User: Here are the target, a GAF domain-containing protein from Bacteroidota, and an 84-residue minibinder.

Target: MNNSIIEPQLRNYPELISQVNALTDGETNLFANLGNIIACLKFSMNWFWVGLYKVENDELVLFMFQGPHACTRIKKGKGVCGAAWERNKSIVVEDVNQFDGHIACNSASKSEIVLPIKNDLGEVVYILDIDSDKLNDFDGEDEKELQKIVAIIEGLI

Starting binder: QPDSELSPGARAARKAQRQIEAGIYAALRNRVRELMPETTTADTMAWVREQMRLAKYPSVYARLQETLRLAEKKYAREERARLQ

Predicted structure:
Amino acid sequence: MNNSIIEPQLRNYPELISQVNALTDGETNLFANLGNIIACLKFSMNWFWVGLYKVENDELVLFMFQGPHACTRIKKGKGVCGAAWERNKSIVVEDVNQFDGHIACNSASKSEIVLPIKNDLGEVVYILDIDSDKLNDFDGEDEKELQKIVAIIEGLI
Amino acid sequence: QPDSELSPGARAARKAQRQIEAGIYAALRNRVRELMPETTTADTMAWVREQMRLAKYPSVYARLQETLRLAEKKYAREERARLQ
């Protein structure tokens, strides 16, 4: 069996981070940068869905994304995204059907990682949401590496 | 002068300088985030104003100016809630 070729989570985060840094260097328009970052994430990692929700008043509103259409509004504390906002912490979900209060925006989604993006005061202003059509597709290494992407976004805001 | 008009050496130096300035601001931002749960918004604003006075680079000053604006908005929200 040639299992040495196929390893879960063998993602080239250094190349992704290098590419994101190169694309955003010298570009001051936030929306241009966010569009490129979301596209980079989607196409470098081939995840089912990658996008942002924007905090607007008391709810999350669908913002830039790559993938199938999704829920347009999510309340604080509801679903994985609303929980990440309320807790002000990233959440790794191994199986979305085992997450209490999961909002099923697309039935193909099986696992999910959600990371808050904060302003300079530490208040959540966006949620980065990444869905996979595979179970257990995200772990603590993904969380650690994606926090570096979040830090880049936070420096652009 | 746009980066595209610079020599390769000058372009590399400008990029390195931008990275240094970004790192300086990131440290100040981290300090703001540490202060916010430990003191009042007004005290955090005072600290940010002092960092603006000390800022060596225009880019760092500009980022601190935006941080102060955010803190002022937060302060106003807190005052409205207190006065209800």
């Amino acid at each position: 069996m040639n299992n040495s070729i196929i390893e879960p989570q063998l993602r080239n985060y250094p190349e992704l981070i290098s590419q994101v840094n190169a694309l955003t260097d010298g570009e001051t328009n936030l929306f241009a940068n966010l569009g490129n970052i979301i596209a980079c994430l989607k196409f470098s990692m081939n995840w089912f869905w990658v996008g942002l929700y924007k905090v607007e008043n008391d709810e999350l509103v669908l913002f830039m994304f790559q993938g199938p259409h999704a829920c347009t509004r999510i309340k604080k504390g509801k679903g994985v995204c609303g929980a990440a906002w309320e807790r002000n912490k990233s959440i790794v979900v191994e199986d979305v059907n085992q997450f209490d209060g999961h909002i099923a925006c697309n039935s193909a989604s099986k696992s999910e990682i959600v990371l808050p993006i904060k302003n300079d005061l530490g208040e959540v202003v966006y949620i980065l949401d990444i869905d996979s059509d595979k179970l257990n597709d995200f772990d603590g290494e993904d969380e650690k590496e994606l926090q570096k992407i979040v830090a880049i976004i936070e420096g652009l805001i | 002068q746009p980066d595209s008009e610079l020599s390769p050496g000058a372009r590399a130096a400008r990029k390195a300088q931008r990275q240094i300035e970004a790192g300086i601001y990131a440290a100040l931002r981290n300090r703001v985030r540490e202060l916010m749960p430990e003191t009042t918004t007004a005290d955090t604003m005072a600290w940010v104003r002092e960092q603006m006075r000390l800022a060596k680079y225009p880019s760092v000053y500009a980022r601190l100016q935006e941080t102060l604006r955010l803190a002022e908005k937060k302060y106003a929200r807190e005052e409205r809630a207190r006065l209800q």

How does the binder sit?

Advisor: Every structure and binding effect here is predicted by evaluating modelled interfaces, and none is measured. Binder helices 1 and 3 meet the target stretch from K118 to E123. The binder's V32, M36, L70 and K74 pack against target L121, while its Y25, R29, R63 and T67 surround target D120. Binder R18 forms a salt bridge with target D25, R33 with E154, R63 with D120, and both K74 and R77 with E123.

User: Does the variant with L35M and L83R bind more tightly than its parent, the best design so far?

Advisor: No, it is predicted to bind about as tightly. Neither position, in helix 1 and helix 3 respectively, holds a steady target contact before or after. The starting design remains the parent.

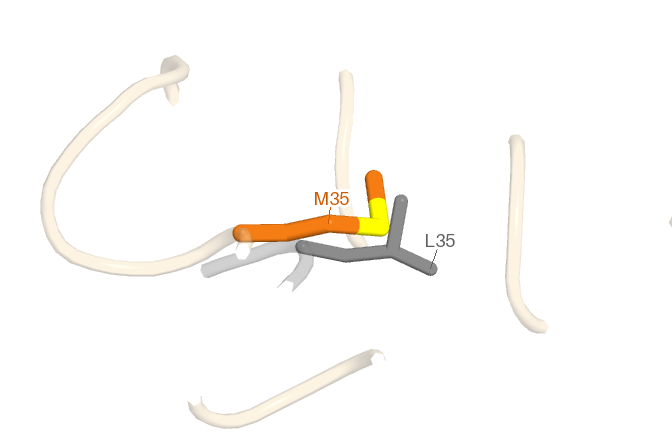
L35M, with no target residue near enough to draw; close-ups show old side chains in gray, new ones in orange and target residues in blue. These views use one predicted model apiece and draw its polar contacts as dashes; only those that persist from model to model count as bonds in the text.

User: Do R33Y, R63Q and T67H push affinity up or down?

Advisor: Far down, by prediction, so the parent stays. In the parent, R33 pairs with target E154 and hydrogen-bonds to the backbone of K118 and N119. R63 pairs with target D120 and bonds to the backbone of G155 and I157, while T67 also bonds to D120. The variant cannot be placed reliably, so its contacts are unknown. Removing two positive charges facing acidic residues is a plausible cause.

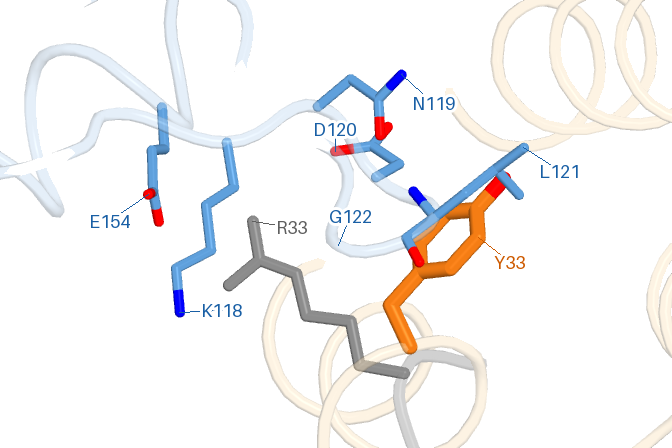
R33Y overlaid on the parent's pose, near target K118 to G122 and E154.

User: How would you classify K15H with R29Y and T67K?

Advisor: As strongly affinity-reducing in the prediction, and it is dropped. In the parent, K15 only grazes target D25, while R29 and T67 lie against D120. No dependable pose emerges for the variant. Lysine could in principle pair with aspartate, but it and the tyrosine may fit poorly around D120.

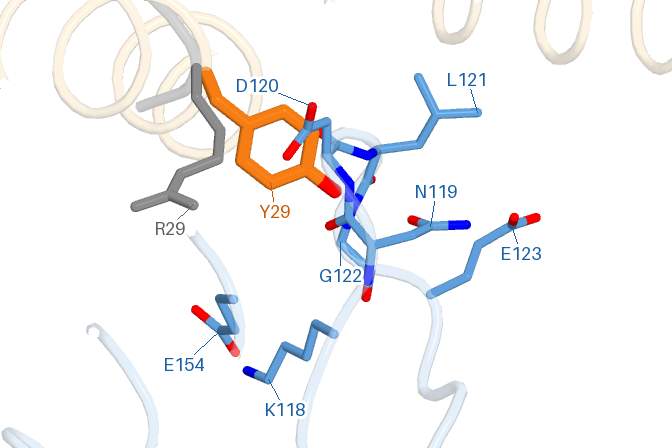
R29Y overlaid on the parent's pose, near target K118 to E123 and E154.

User: What is your estimate for K15R with I24S?

Advisor: Predicted binding weakens greatly, and the parent stands. Position 15 loses its faint touch on target D25, and position 24 has no lasting contact either way, which hardly explains the drop. Perhaps the small, polar serine supports helix 1 less well than isoleucine.

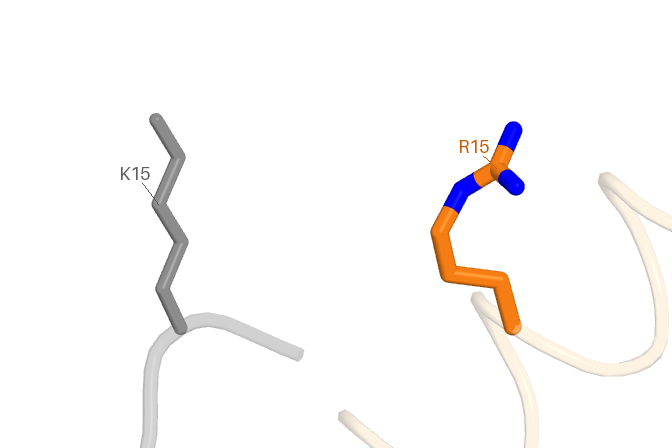
K15R, with the parent overlaid on the variant's pose and no target residue in drawing range.

User: Is the variant with R33M and M36R the better binder?

Advisor: No, it is predicted to be far worse and is discarded. Its placement is too uncertain to assign contacts. Methionine cannot reproduce R33's salt bridge or side-chain hydrogen bonds, and arginine puts a charge where M36 packs on the target's hydrophobic L121. Either mismatch could matter.

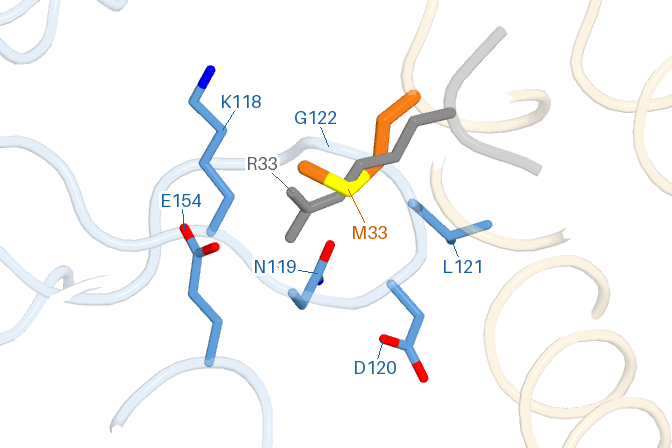
R33M near target K118 to G122 and E154.

User: With R18W and L70Y, is binding tightened or loosened?

Advisor: Greatly loosened in the model, so neither is kept. Tryptophan gives up R18's salt bridge with target D25 and makes no steady contact in return. Y70 packs on target N119 and L121 just as leucine does. The lost charge pair is the visible difference, although the larger ring may also fit less well.

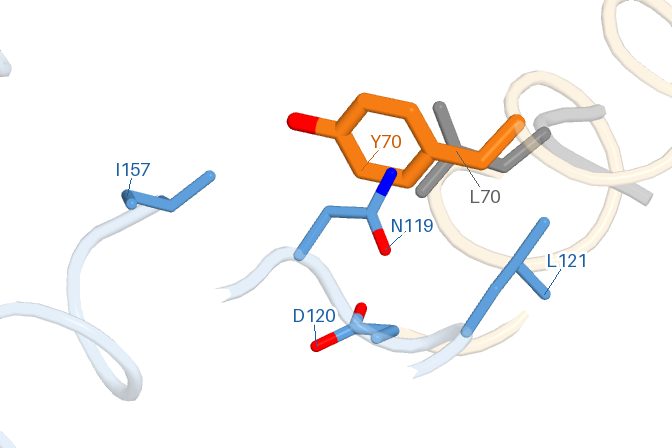
L70Y near target N119, D120, L121 and I157.

User: Do R33N, L70K and R77N give tighter binding than the parent?

Advisor: No, much weaker predicted binding, with no trustworthy pose, so the parent is unchanged. The short, neutral asparagines cannot form the arginines' salt bridges to target E154 and E123. Lysine also brings charge to the spot where L70 packs on target L121. Their separate effects are unknown.

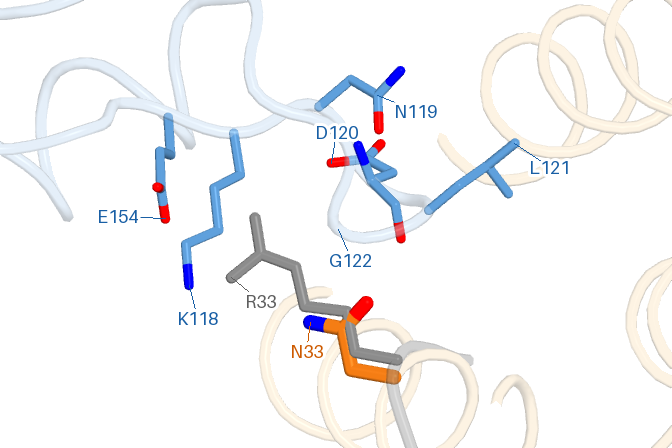
R33N overlaid on the parent's pose, near target K118 to G122 and E154.

User: Which way do A22K and K74R move affinity?

Advisor: Up, according to the prediction, and this variant becomes the parent. A22 in helix 1 makes no steady contact, whereas the longer, positive K22 forms a salt bridge with target D25. R74 preserves lysine's packing on target L121 and its pairing with E123. The added bridge is a likely contributor, but arginine may help too.

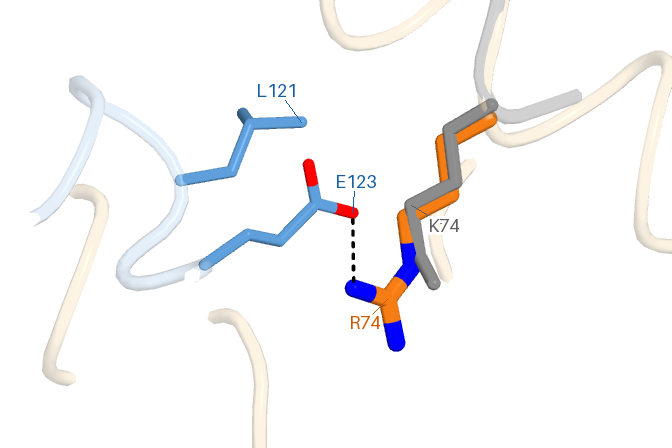
K74R beside target L121 and E123.

User: Is the combination of A10E, P37E and E66K affinity-enhancing, affinity-reducing or neutral?

Advisor: Affinity-enhancing, as modelled, and all three carry forward. Positions 10 and 37 stay clear of the target. In helix 3, K66 gains a hydrogen bond to the backbone of target I157 that glutamate lacks, and R63 adds one to the backbone of E154. Lysine can donate to backbone oxygens and suits this acidic neighbourhood, though replacing proline might also steady helix 1.

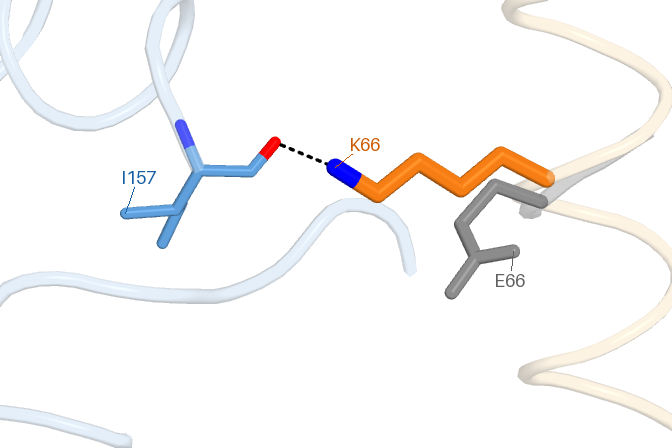
E66K beside target I157.

User: Do W47F and L54Q strengthen, weaken or preserve binding?

Advisor: They roughly preserve it, by this estimate, and are not adopted. Both lie in helix 2, off the interface. Elsewhere, binder R29 gains packing and a backbone hydrogen bond with target E154, while binder D3 comes near the similarly charged target D25. These shifts may offset each other.

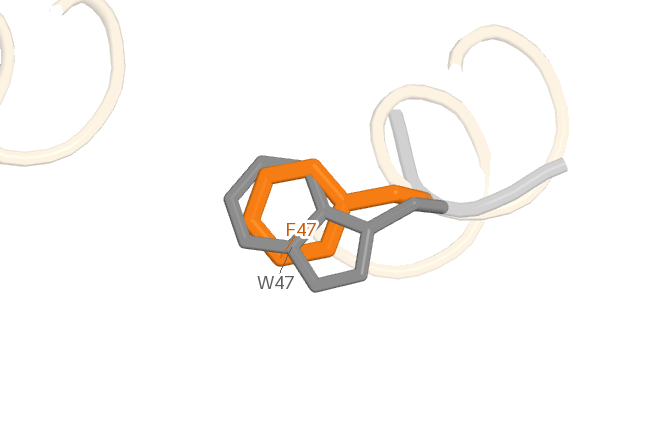
W47F, with no target residue close enough to show.

User: Does Q51A with E72Q make a better binder?

Advisor: No, it is predicted to be comparable, so the parent holds. Position 51 in helix 2 and position 72 in helix 3 have no steady target contact with either side chain, which fits the lack of effect.

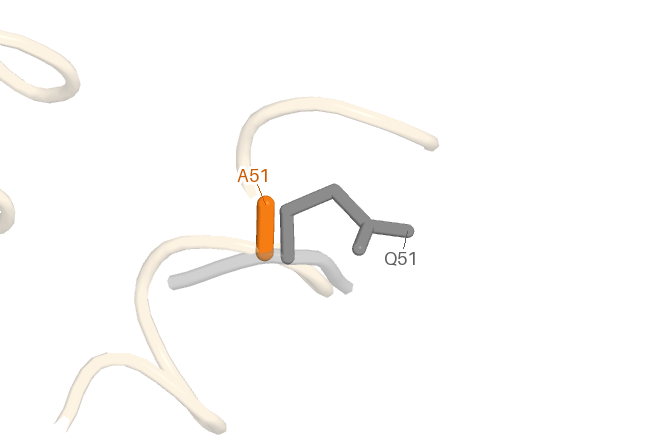
Q51A, with no target residue within drawing distance.

User: Do Y25K and N30T tighten or loosen binding?

Advisor: They tighten it in the prediction, making this the new parent. Binder Y25 hydrogen-bonds to and packs on target D120, yet K25 has no steady contact, and position 30 has none before or after. Meanwhile, binder R18 gains packing on target G26, and R29 on E154. Helix 1 may settle differently, or extra positive charge may suit the acidic surface. The tyrosine's contacts appear dispensable here.

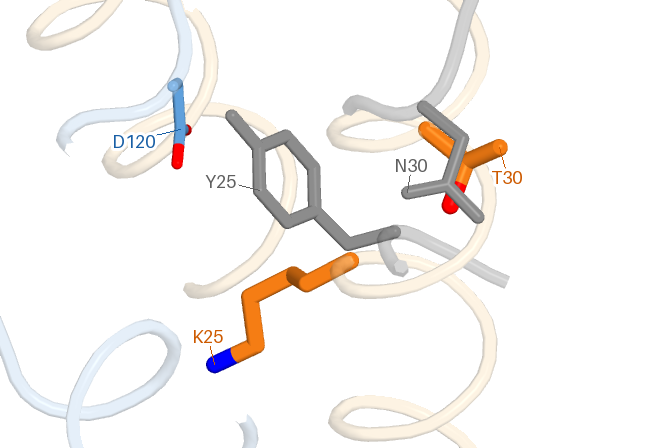
Y25K and N30T, with target D120.

User: Does the variant with A27R, T39S and A81E bind more tightly?

Advisor: No, about as tightly in the model, and it is set aside. These positions, in helix 1, the following loop and helix 3, engage the target in neither design. Charges added away from the interface bring no apparent net benefit.

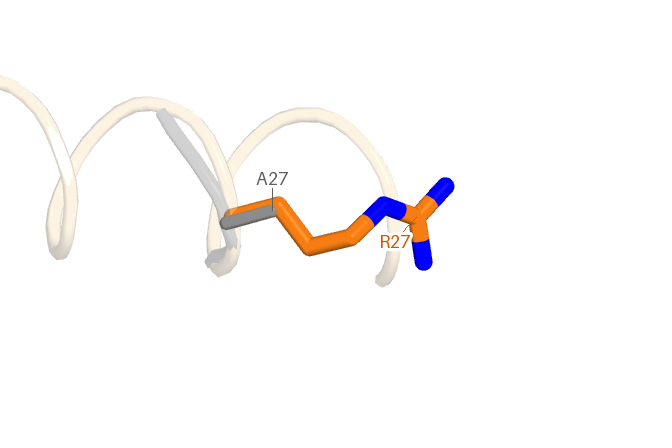
A27R, with no target residue near enough to appear.

User: Do K15R, R63E and R74I raise or lower affinity?

Advisor: They sharply lower predicted affinity, so the parent remains. E63 places a negative charge beside target D120, losing arginine's salt bridge and its backbone bonds to E154, G155 and I157. I74 packs on target L121 and E123 but cannot form a salt bridge. R15 now packs on target D25, while R29 loses its contact with E154. Repulsion and lost charge pairs probably outweigh any added packing.

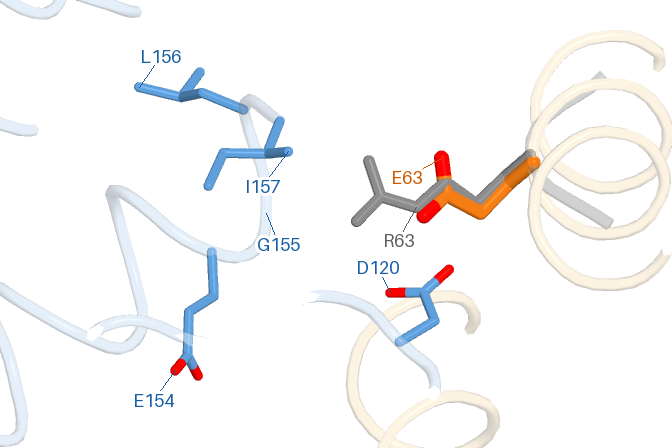
R63E near target D120 and E154 to I157.

User: How would you class R63Y with T67N?

Advisor: As heavily affinity-reducing, by prediction, and neither is retained. Both new residues hydrogen-bond to and pack on target D120, but tyrosine lacks R63's salt bridge and backbone bonds. Binder V32 and A71 also lose their packing on target L121, as does R29 on E154. Hydrogen bonding to D120 alone seems insufficient to keep the helices seated.

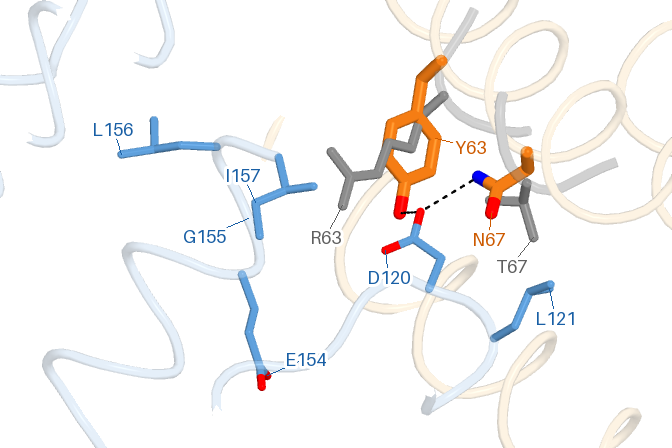
R63Y and T67N near target D120, L121 and E154 to I157.

User: What is your estimate for G23A with T30D?

Advisor: Predicted binding is about the same, and the parent is kept. Neither helix 1 position has a steady target contact before or after. Alanine generally favors a helix more than glycine does, but the pair shows no clear gain.

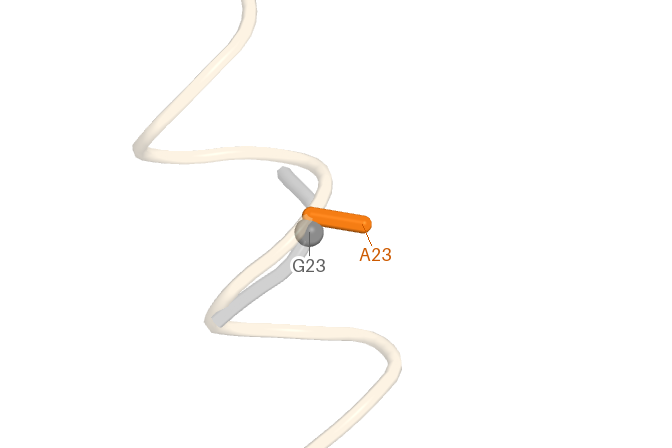
G23A, with no target residue close enough to draw.

User: Which design is best overall, and what does this target want?

Advisor: The best carries A10E, A22K, Y25K, N30T, P37E, E66K and K74R. It has a confidently modelled interface and is predicted to bind far better than the start.

Final binder: QPDSELSPGERAARKAQRQIEKGIKAALRTRVRELMEETTTADTMAWVREQMRLAKYPSVYARLQKTLRLAEKRYAREERARLQ

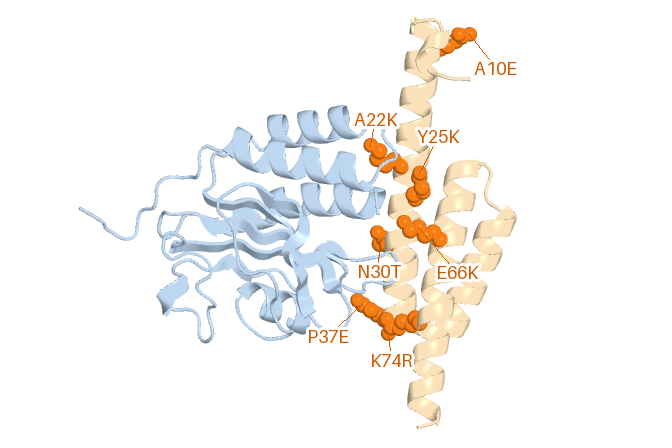
The final complex, with the target in pale blue, the binder in pale orange and side chains that differ from the start as orange spheres.

The predictions favor hydrophobic packing on target L121, supplied by binder V32, M36, L70 and A71, surrounded by long, positive side chains. Binder R18 pairs with target D25, R33 with E154, R63 with D120, and R74 and R77 with E123. R33, R63 and K66 also bond to the target's backbone, while the small, polar T67 and the packing of R29 serve D120. Lysine at binder position 22 accompanies a gain, though its bridge to target D25 is absent from the final model.

The predictions argue against replacing R33, R63 or T67, putting negative charge beside target D120, or adding charge at binder positions 36 and 70. Those replacements all come in combinations, so individual blame is inferred. Positions away from the target are mostly tolerant, but the drop with K15R and I24S cautions against assuming that they all are.